Student: Which surface of the target does this binder cover? The target is a DUF559 domain-containing protein from an uncultured Caudovirales phage, and the binder is a 75-residue minibinder.

Target: MKHDYSAAVRLACRALQIPEPTAEYVFALPRKFRADFCWIPQQIILEIEGGTWIQGRHSRGESDHEKYNLAASLGYRVFRTTPQKVGNLALYHLIKGLL

Starting binder: SLEALLKQRDEIFEEAKSFRKAIDMVYPALSESDLYSQEQKLKILEQLYKDYQYEHSLKQQHNAVQREYDRLAAQ

The predicted pose of the binder on its target:
Amino acid sequence: MKHDYSAAVRLACRALQIPEPTAEYVFALPRKFRADFCWIPQQIILEIEGGTWIQGRHSRGESDHEKYNLAASLGYRVFRTTPQKVGNLALYHLIKGLL
Amino acid sequence: SLEALLKQRDEIFEEAKSFRKAIDMVYPALSESDLYSQEQKLKILEQLYKDYQYEHSLKQQHNAVQREYDRLAAQ
């Protein structure tokens, strides 16, 4: 079961006055890989890795390699964070420079 | 209905709890950052104030729903 970090992401975006991303975005149909968050126009993905260690590893470990390679091939820039750091404004400051 | 009020109360409580957790995840590192000018820090703090105001409003809303439940349950 995935923790919902949408509130923290939303607050961090508001604090830096950047657009809020789309949660749970399927970016590569017909493949059903899902980005945790995506700024769709800019093709920026934010992934929160290391949720519960079992859930994150189980649902992504087998396919994370393929997911990130496919995202890169489609022109996405993938940023990775952890539950402990998902609220860290430095991450969103970095993303703000790319919007 | 009394059941609807309990559900509404619990939803507001969970929203307030989640929102406070998000505040605590986002804002505590601001003072430690060299990334922000004084002006940028003030803008971030202004947003923090608005976020605290929203959390307070959720607590008031929770209490109002609780009072309505108590009033109806006493009938």

Tutor: It covers a largely nonpolar patch: a target helix bearing Ala7, Ala8, Leu11, Ala12, Arg14, Ala15 and Leu16, and a neighbouring stretch from Val86 to His93. The binder meets it with two helices and the loop between them. Every structure and outcome here is a prediction, with no affinity measurements behind it.

Student: In the binder's first helix, Tyr27 rests against target Ala15. Does Y27Q make this a weaker binder?

Tutor: Yes, it is predicted to be weaker than the start. The variant has no reliable placement on the target, so its contacts are unknown. Perhaps polar glutamine covers the alanine's methyl group less well than a ring does.

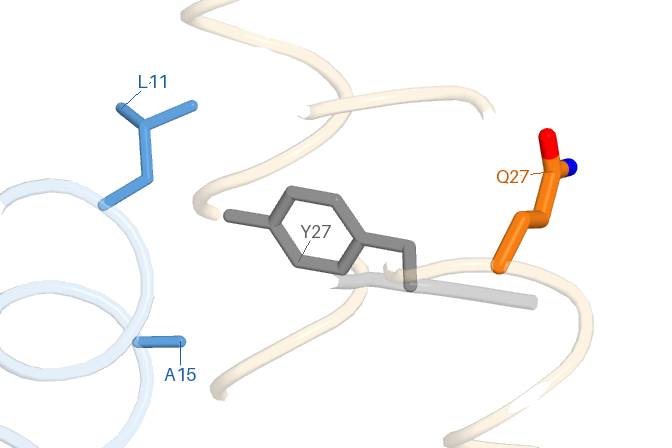
Y27Q overlaid on the earlier pose near Leu11 and Ala15, with the old side chain gray, the new one orange and target residues blue. Here and below, any dashes link polar atoms that lie close in one sampled model; the text follows the consensus of the predictions, so the two can differ.

Student: Tyr36, in the binder's loop, touches target Leu16, Leu89 and His93 and hydrogen-bonds to the Leu89 backbone. Does Y36F hurt or help?

Tutor: It helps predicted binding, and becomes the best design so far. Phenylalanine keeps the same neighbours without the hydrogen bond. The ring seems to be what matters, and the hydroxyl may not repay the cost of leaving water.

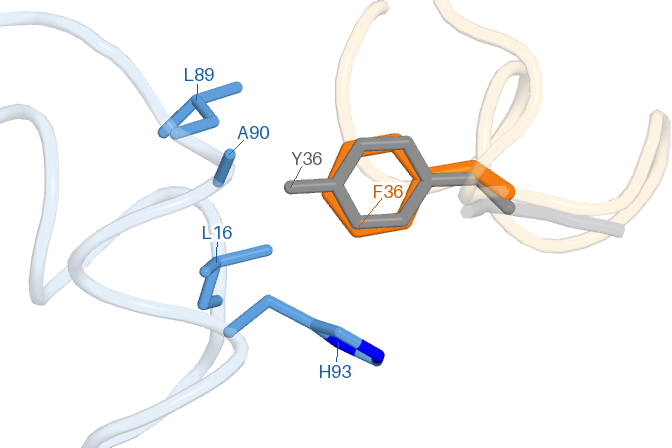
Y36F beside target Leu16, Leu89, Ala90 and His93.

Student: With Phe36 now against those target leucines and His93, would F36M make binding worse or better?

Tutor: Far worse, by prediction, with no dependable bound arrangement. Methionine is also hydrophobic, but it is flexible and lacks the flat face that tyrosine and phenylalanine share. We keep Phe36.

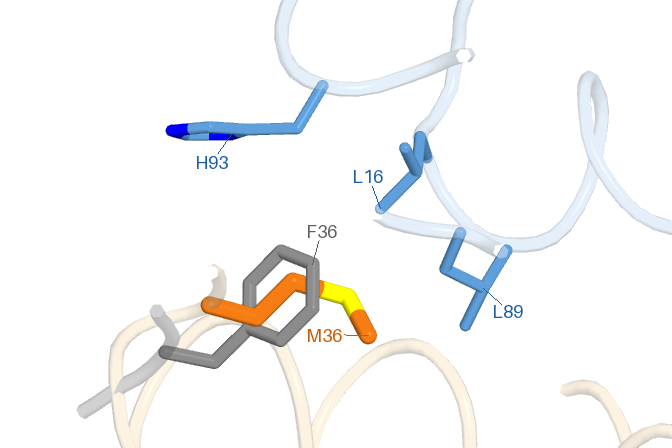
F36M overlaid on the earlier pose near target Leu16, Leu89 and His93.

Student: Ala29, in the binder's first helix, has no steady contact with the target. Does A29S improve recognition?

Tutor: Yes, predicted recognition improves, and Ser29 joins Phe36 in the best design so far. The serine touches target Asn88 and hydrogen-bonds to the Leu89 backbone, while binder Leu35 gains contact with target His93. A small hydroxyl probably suits this spot because it can pair with exposed backbone without crowding it.

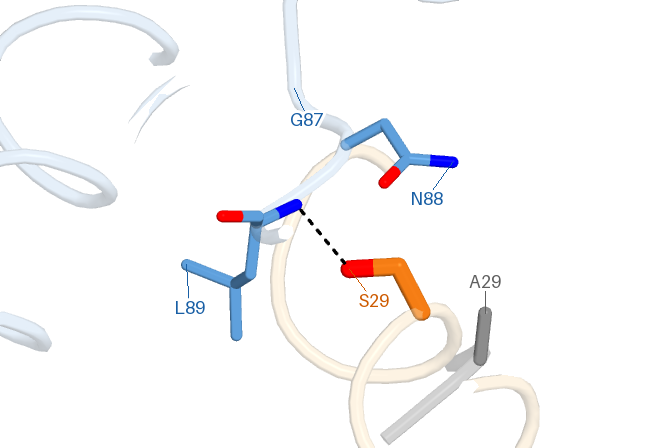
A29S beside target Gly87, Asn88 and Leu89.

Student: Binder Ala22, in the same helix, sits against target Ala7 and Ala8. Does A22P damage the interface?

Tutor: Yes, binding is predicted to suffer badly, and no convincing complex emerges. Proline cannot donate a backbone hydrogen bond, so it may distort the helix where it lies close to the target.

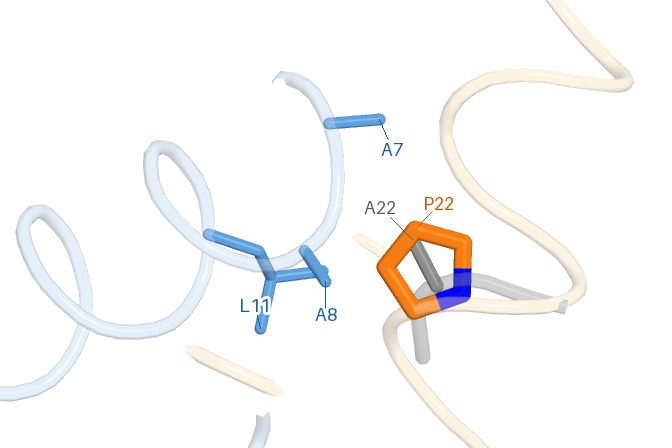
A22P near target Ala7, Ala8 and Leu11.

Student: If we introduce A22K at that same contact with the target's alanines, should we expect improvement?

Tutor: No, expect a steep decline, again without a trustworthy placement. Lysine suits helices well, so the likely trouble is fitting a long, charged chain into a tight nonpolar space. Ala22 stays.

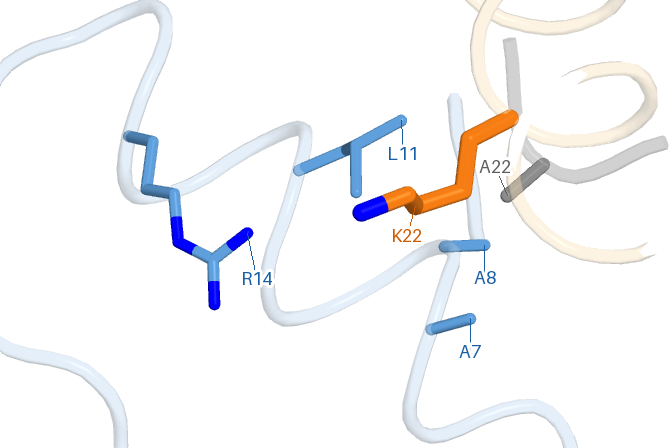
A22K overlaid on the earlier pose near target Ala7, Ala8, Leu11 and Arg14.

Student: One turn earlier, binder Phe19 leans on target Leu11. Does F19W weaken binding?

Tutor: Yes, the prediction is weaker than for the best design so far. Tryptophan keeps Leu11 and also reaches target Arg10, so the contacts don't explain the loss. Touching more of the target is no guarantee of a better fit.

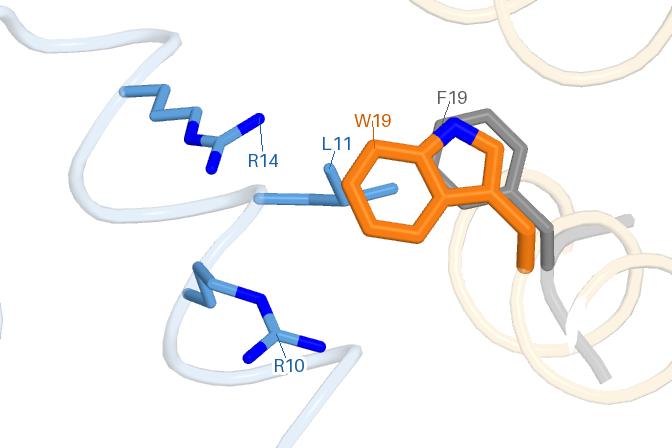
F19W beside target Arg10, Leu11 and Arg14.

Student: Met25, in the binder's first helix, lies against target Tyr5 and Ala8. Does M25H hurt or help?

Tutor: It hurts in the model. Histidine keeps Ala8, touches target Gly87 and hydrogen-bonds to the backbone of target Pro83, but loses Tyr5. The new bond apparently does not make up for methionine's long, adaptable nonpolar chain.

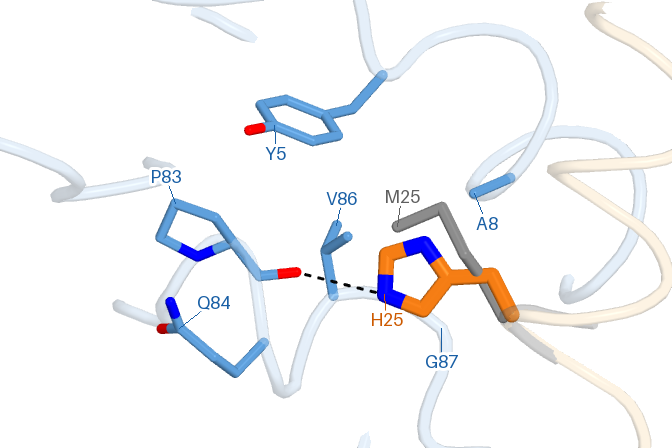
M25H among target Tyr5, Ala8, Pro83, Val86 and Gly87.

Student: Next door, binder Val26 nestles among target Ala8, Ala12, Gly87 and Leu89. Would V26K be worse or better?

Tutor: Much worse, according to the prediction, and the binder's position becomes uncertain. Those neighbours offer no opposite charge, so burying a lysine among them is probably costly.

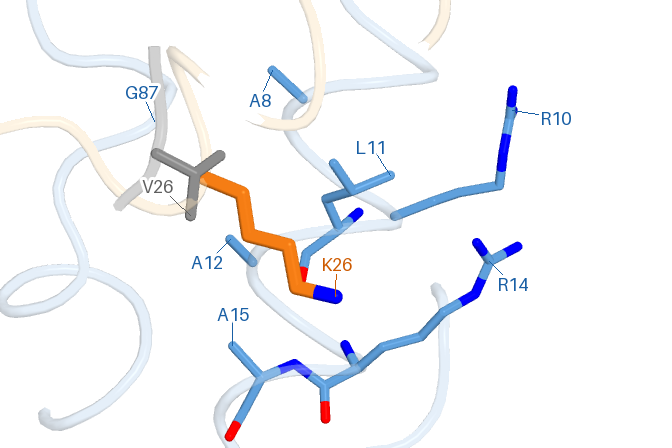
V26K overlaid on the earlier pose near target Ala8, Leu11, Ala12 and Gly87.

Student: Take K7A, E11D and V26I together, all in the first helix. Binder Lys7 and Glu11 have no steady target contacts, and Val26 occupies that nonpolar site. Does recognition improve?

Tutor: No, predicted recognition is about the same, so we carry none of them forward. Binder Ala7 and Asp11 stay clear of the target, while Ile26 trades target Ala8 for Leu11. Binder Met25 shifts from target Ala8 to Val86, Leu30 gains target Leu89, and Tyr27 loses target Ala15. Gains and losses may cancel, but we cannot separate the mutations' effects.

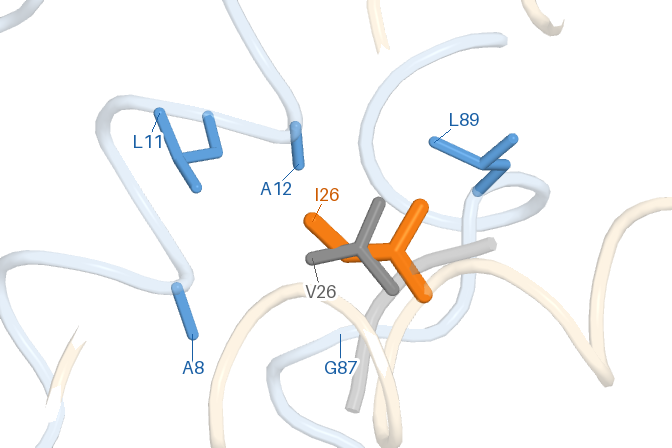
V26I among target Ala8, Leu11, Ala12, Gly87 and Leu89.

Student: Binder Ser29 touches target Asn88 and bonds to the Leu89 backbone. Does S29D damage the interface?

Tutor: Yes, modelled binding suffers greatly. Aspartate makes no steady target contact, and binder Leu35 loses target His93, although Val26 gains target Leu11. Alanine and serine both fare better, which suggests that a larger, charged group is hard to accommodate beside this loop.

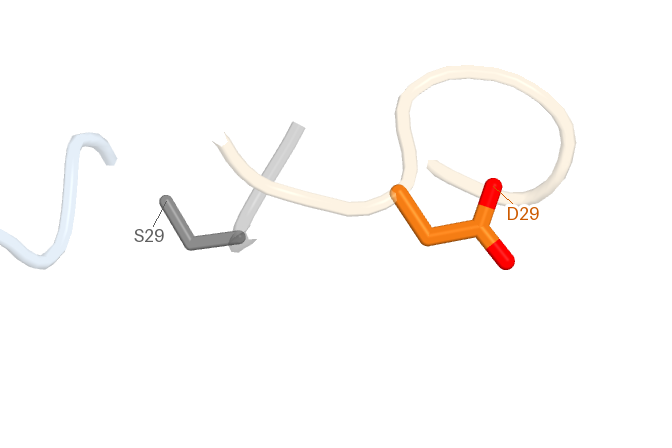
S29D with the old binder overlaid on the new pose, and no target residue near enough to draw.

Student: Back to binder Val26, between the target's alanines, Gly87 and Leu89. Should we expect improvement from V26Y?

Tutor: No, expect a large decline, with no credible docking. The site appears to accept isoleucine's extra carbon, but a tyrosine ring is probably too bulky for the surfaces to meet.

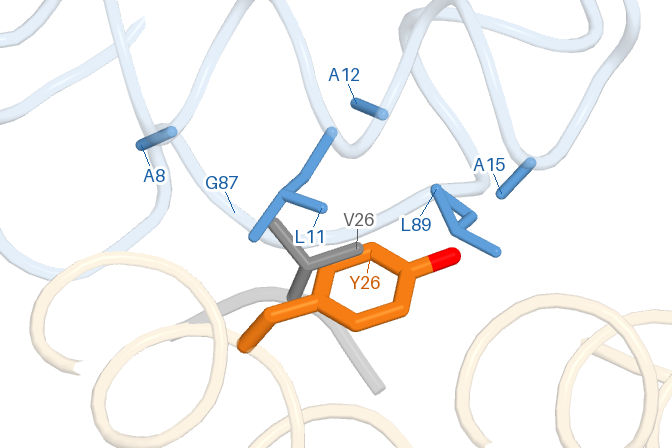
V26Y near target Ala8, Leu11, Ala12, Gly87 and Leu89.

Student: Binder Met25 still reaches target Tyr5 and Ala8. Does M25V give a weaker binder?

Tutor: Yes, weaker in the prediction. Valine only grazes target Ala8, Val86 and Gly87. Together with the histidine variant, this suggests that the position needs reach and flexibility as well as nonpolar character.

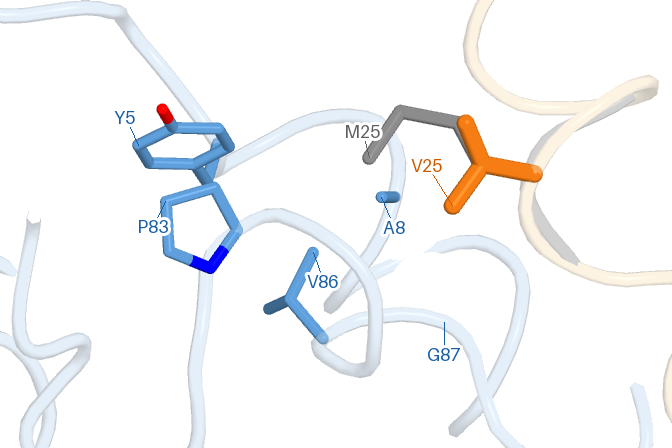
M25V near target Tyr5, Ala8, Val86 and Gly87.

Student: Ser18, in the binder's first helix, makes no lasting target contact. Does S18A hurt or help?

Tutor: Neither, as computed, and Ser18 stays. Alanine just brushes target Ala7, so the position is probably too peripheral for such a small change to matter.

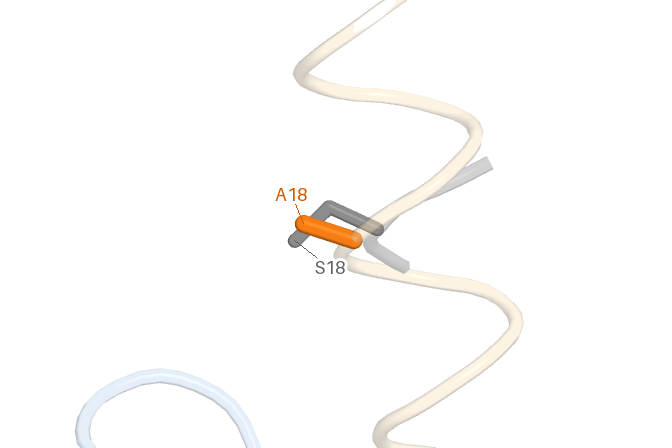
S18A, with no target residue near enough to draw.

Student: In the binder's second helix, Ile44 meets target Ala15 and Leu16. Would I44M be worse or better?

Tutor: Worse, by prediction. Methionine touches the same residues, and binder Val26 gains target Leu11, so the contacts give no clear reason. Isoleucine's stiffer, branched shape may fit more snugly.

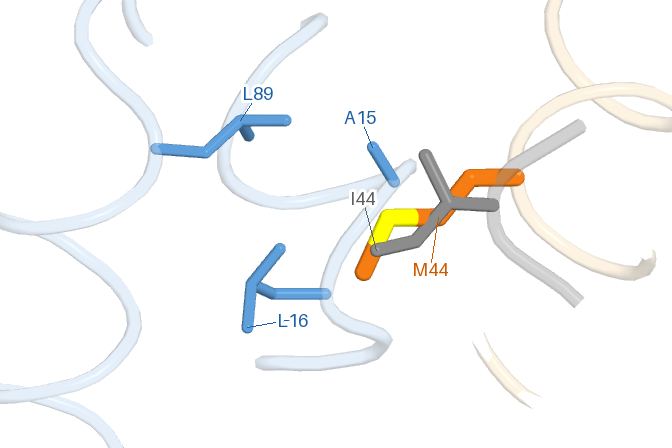
I44M beside target Ala15, Leu16 and Leu89.

Student: Consider I12L, V26I and P28K together in the first helix. Binder Ile12 and Pro28 lack steady target contacts, while Val26 touches target Ala8, Ala12, Gly87 and Leu89. Does recognition improve?

Tutor: Yes, predicted recognition improves, and all three enter the best design so far. Binder Leu12 and Lys28 remain off the target. Ile26 lies against target Leu11, Ala12 and Leu89, and Ser29 adds a hydrogen bond to target Asn88. Binder Met25 moves from target Tyr5 and Ala8 to Val86 and Gly87, and Tyr27 loses target Ala15.

Replacing proline may steady the helix, but no single mutation can take the credit. V26I also appears in the earlier combination that makes no meaningful difference.

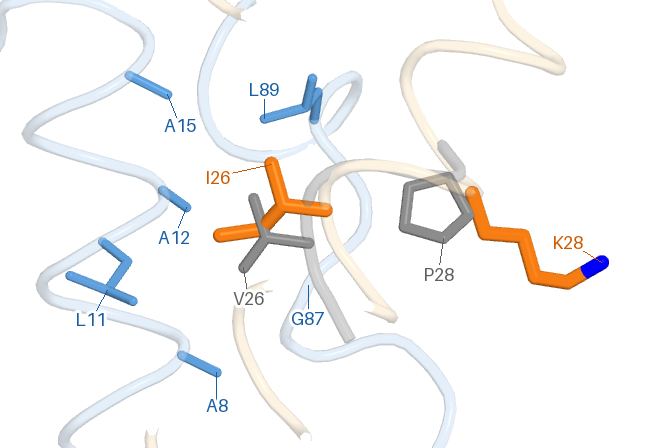
V26I and P28K, with target Leu11, Ala12, Ala15 and Leu89.

Student: In this design, binder Ala22 touches target Ala7, Ala8 and Leu11. Does A22K damage the interface here?

Tutor: Yes, predicted binding again falls sharply, with no reliable placement. The changes nearby seem to leave no more room for a long, charged side chain.

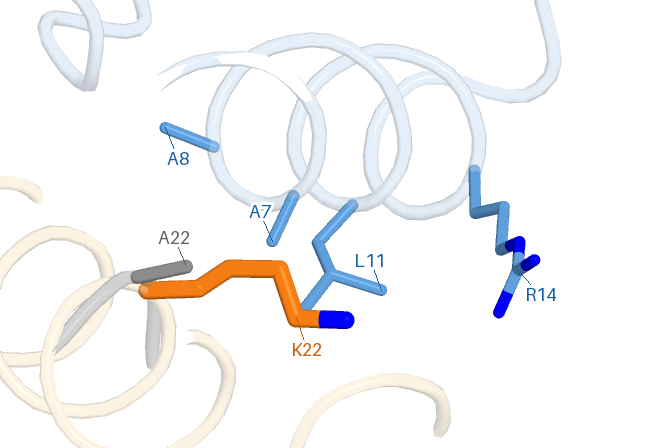
A22K overlaid on the earlier pose near target Ala7, Ala8, Leu11 and Arg14.

Student: Which design is best overall?

Tutor: The one carrying I12L, V26I, P28K, A29S and Y36F. Its predicted binding is far better than the start's, and its interface is modelled with confidence.

Final binder: SLEALLKQRDELFEEAKSFRKAIDMIYKSLSESDLFSQEQKLKILEQLYKDYQYEHSLKQQHNAVQREYDRLAAQ

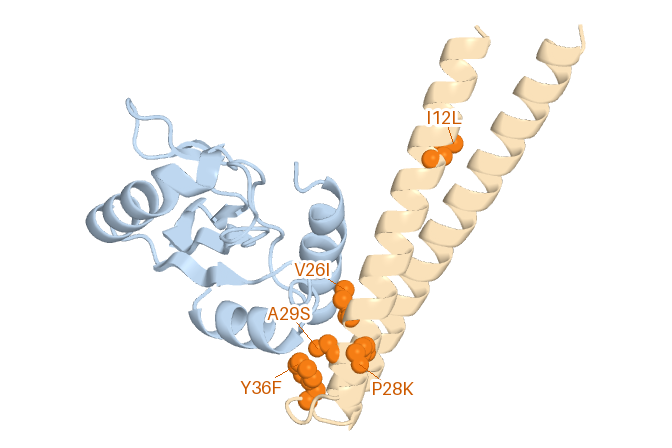
The final complex, with the target pale blue, the binder pale orange and side chains that differ from the start as orange spheres.

Student: So what does this target want from a binder?

Tutor: The predictions favor closely fitted nonpolar side chains over target Leu11, Leu16, Leu89 and the nearby alanines. On the binder, that means phenylalanine at 19, a tiny alanine at 22, flexible methionine at 25, isoleucine or valine at 26, phenylalanine at 36 and branched isoleucine at 44. They also favor a small hydroxyl at 29, bonding to target Asn88 and the Leu89 backbone.

Binder Leu30, Leu35 and Gln47 add contacts, and Asp51 forms a salt bridge with target Arg14, though no variant tests these positions. Tyrosine is preferred to glutamine at 27, even though it has no steady contact in the final complex.

The predictions argue most strongly against charge at 22, 26 or 29, proline at 22, a bulky ring at 26 and losing the ring at 36. They also discourage trading a well-fitted side chain for one that merely adds a contact or a hydrogen bond.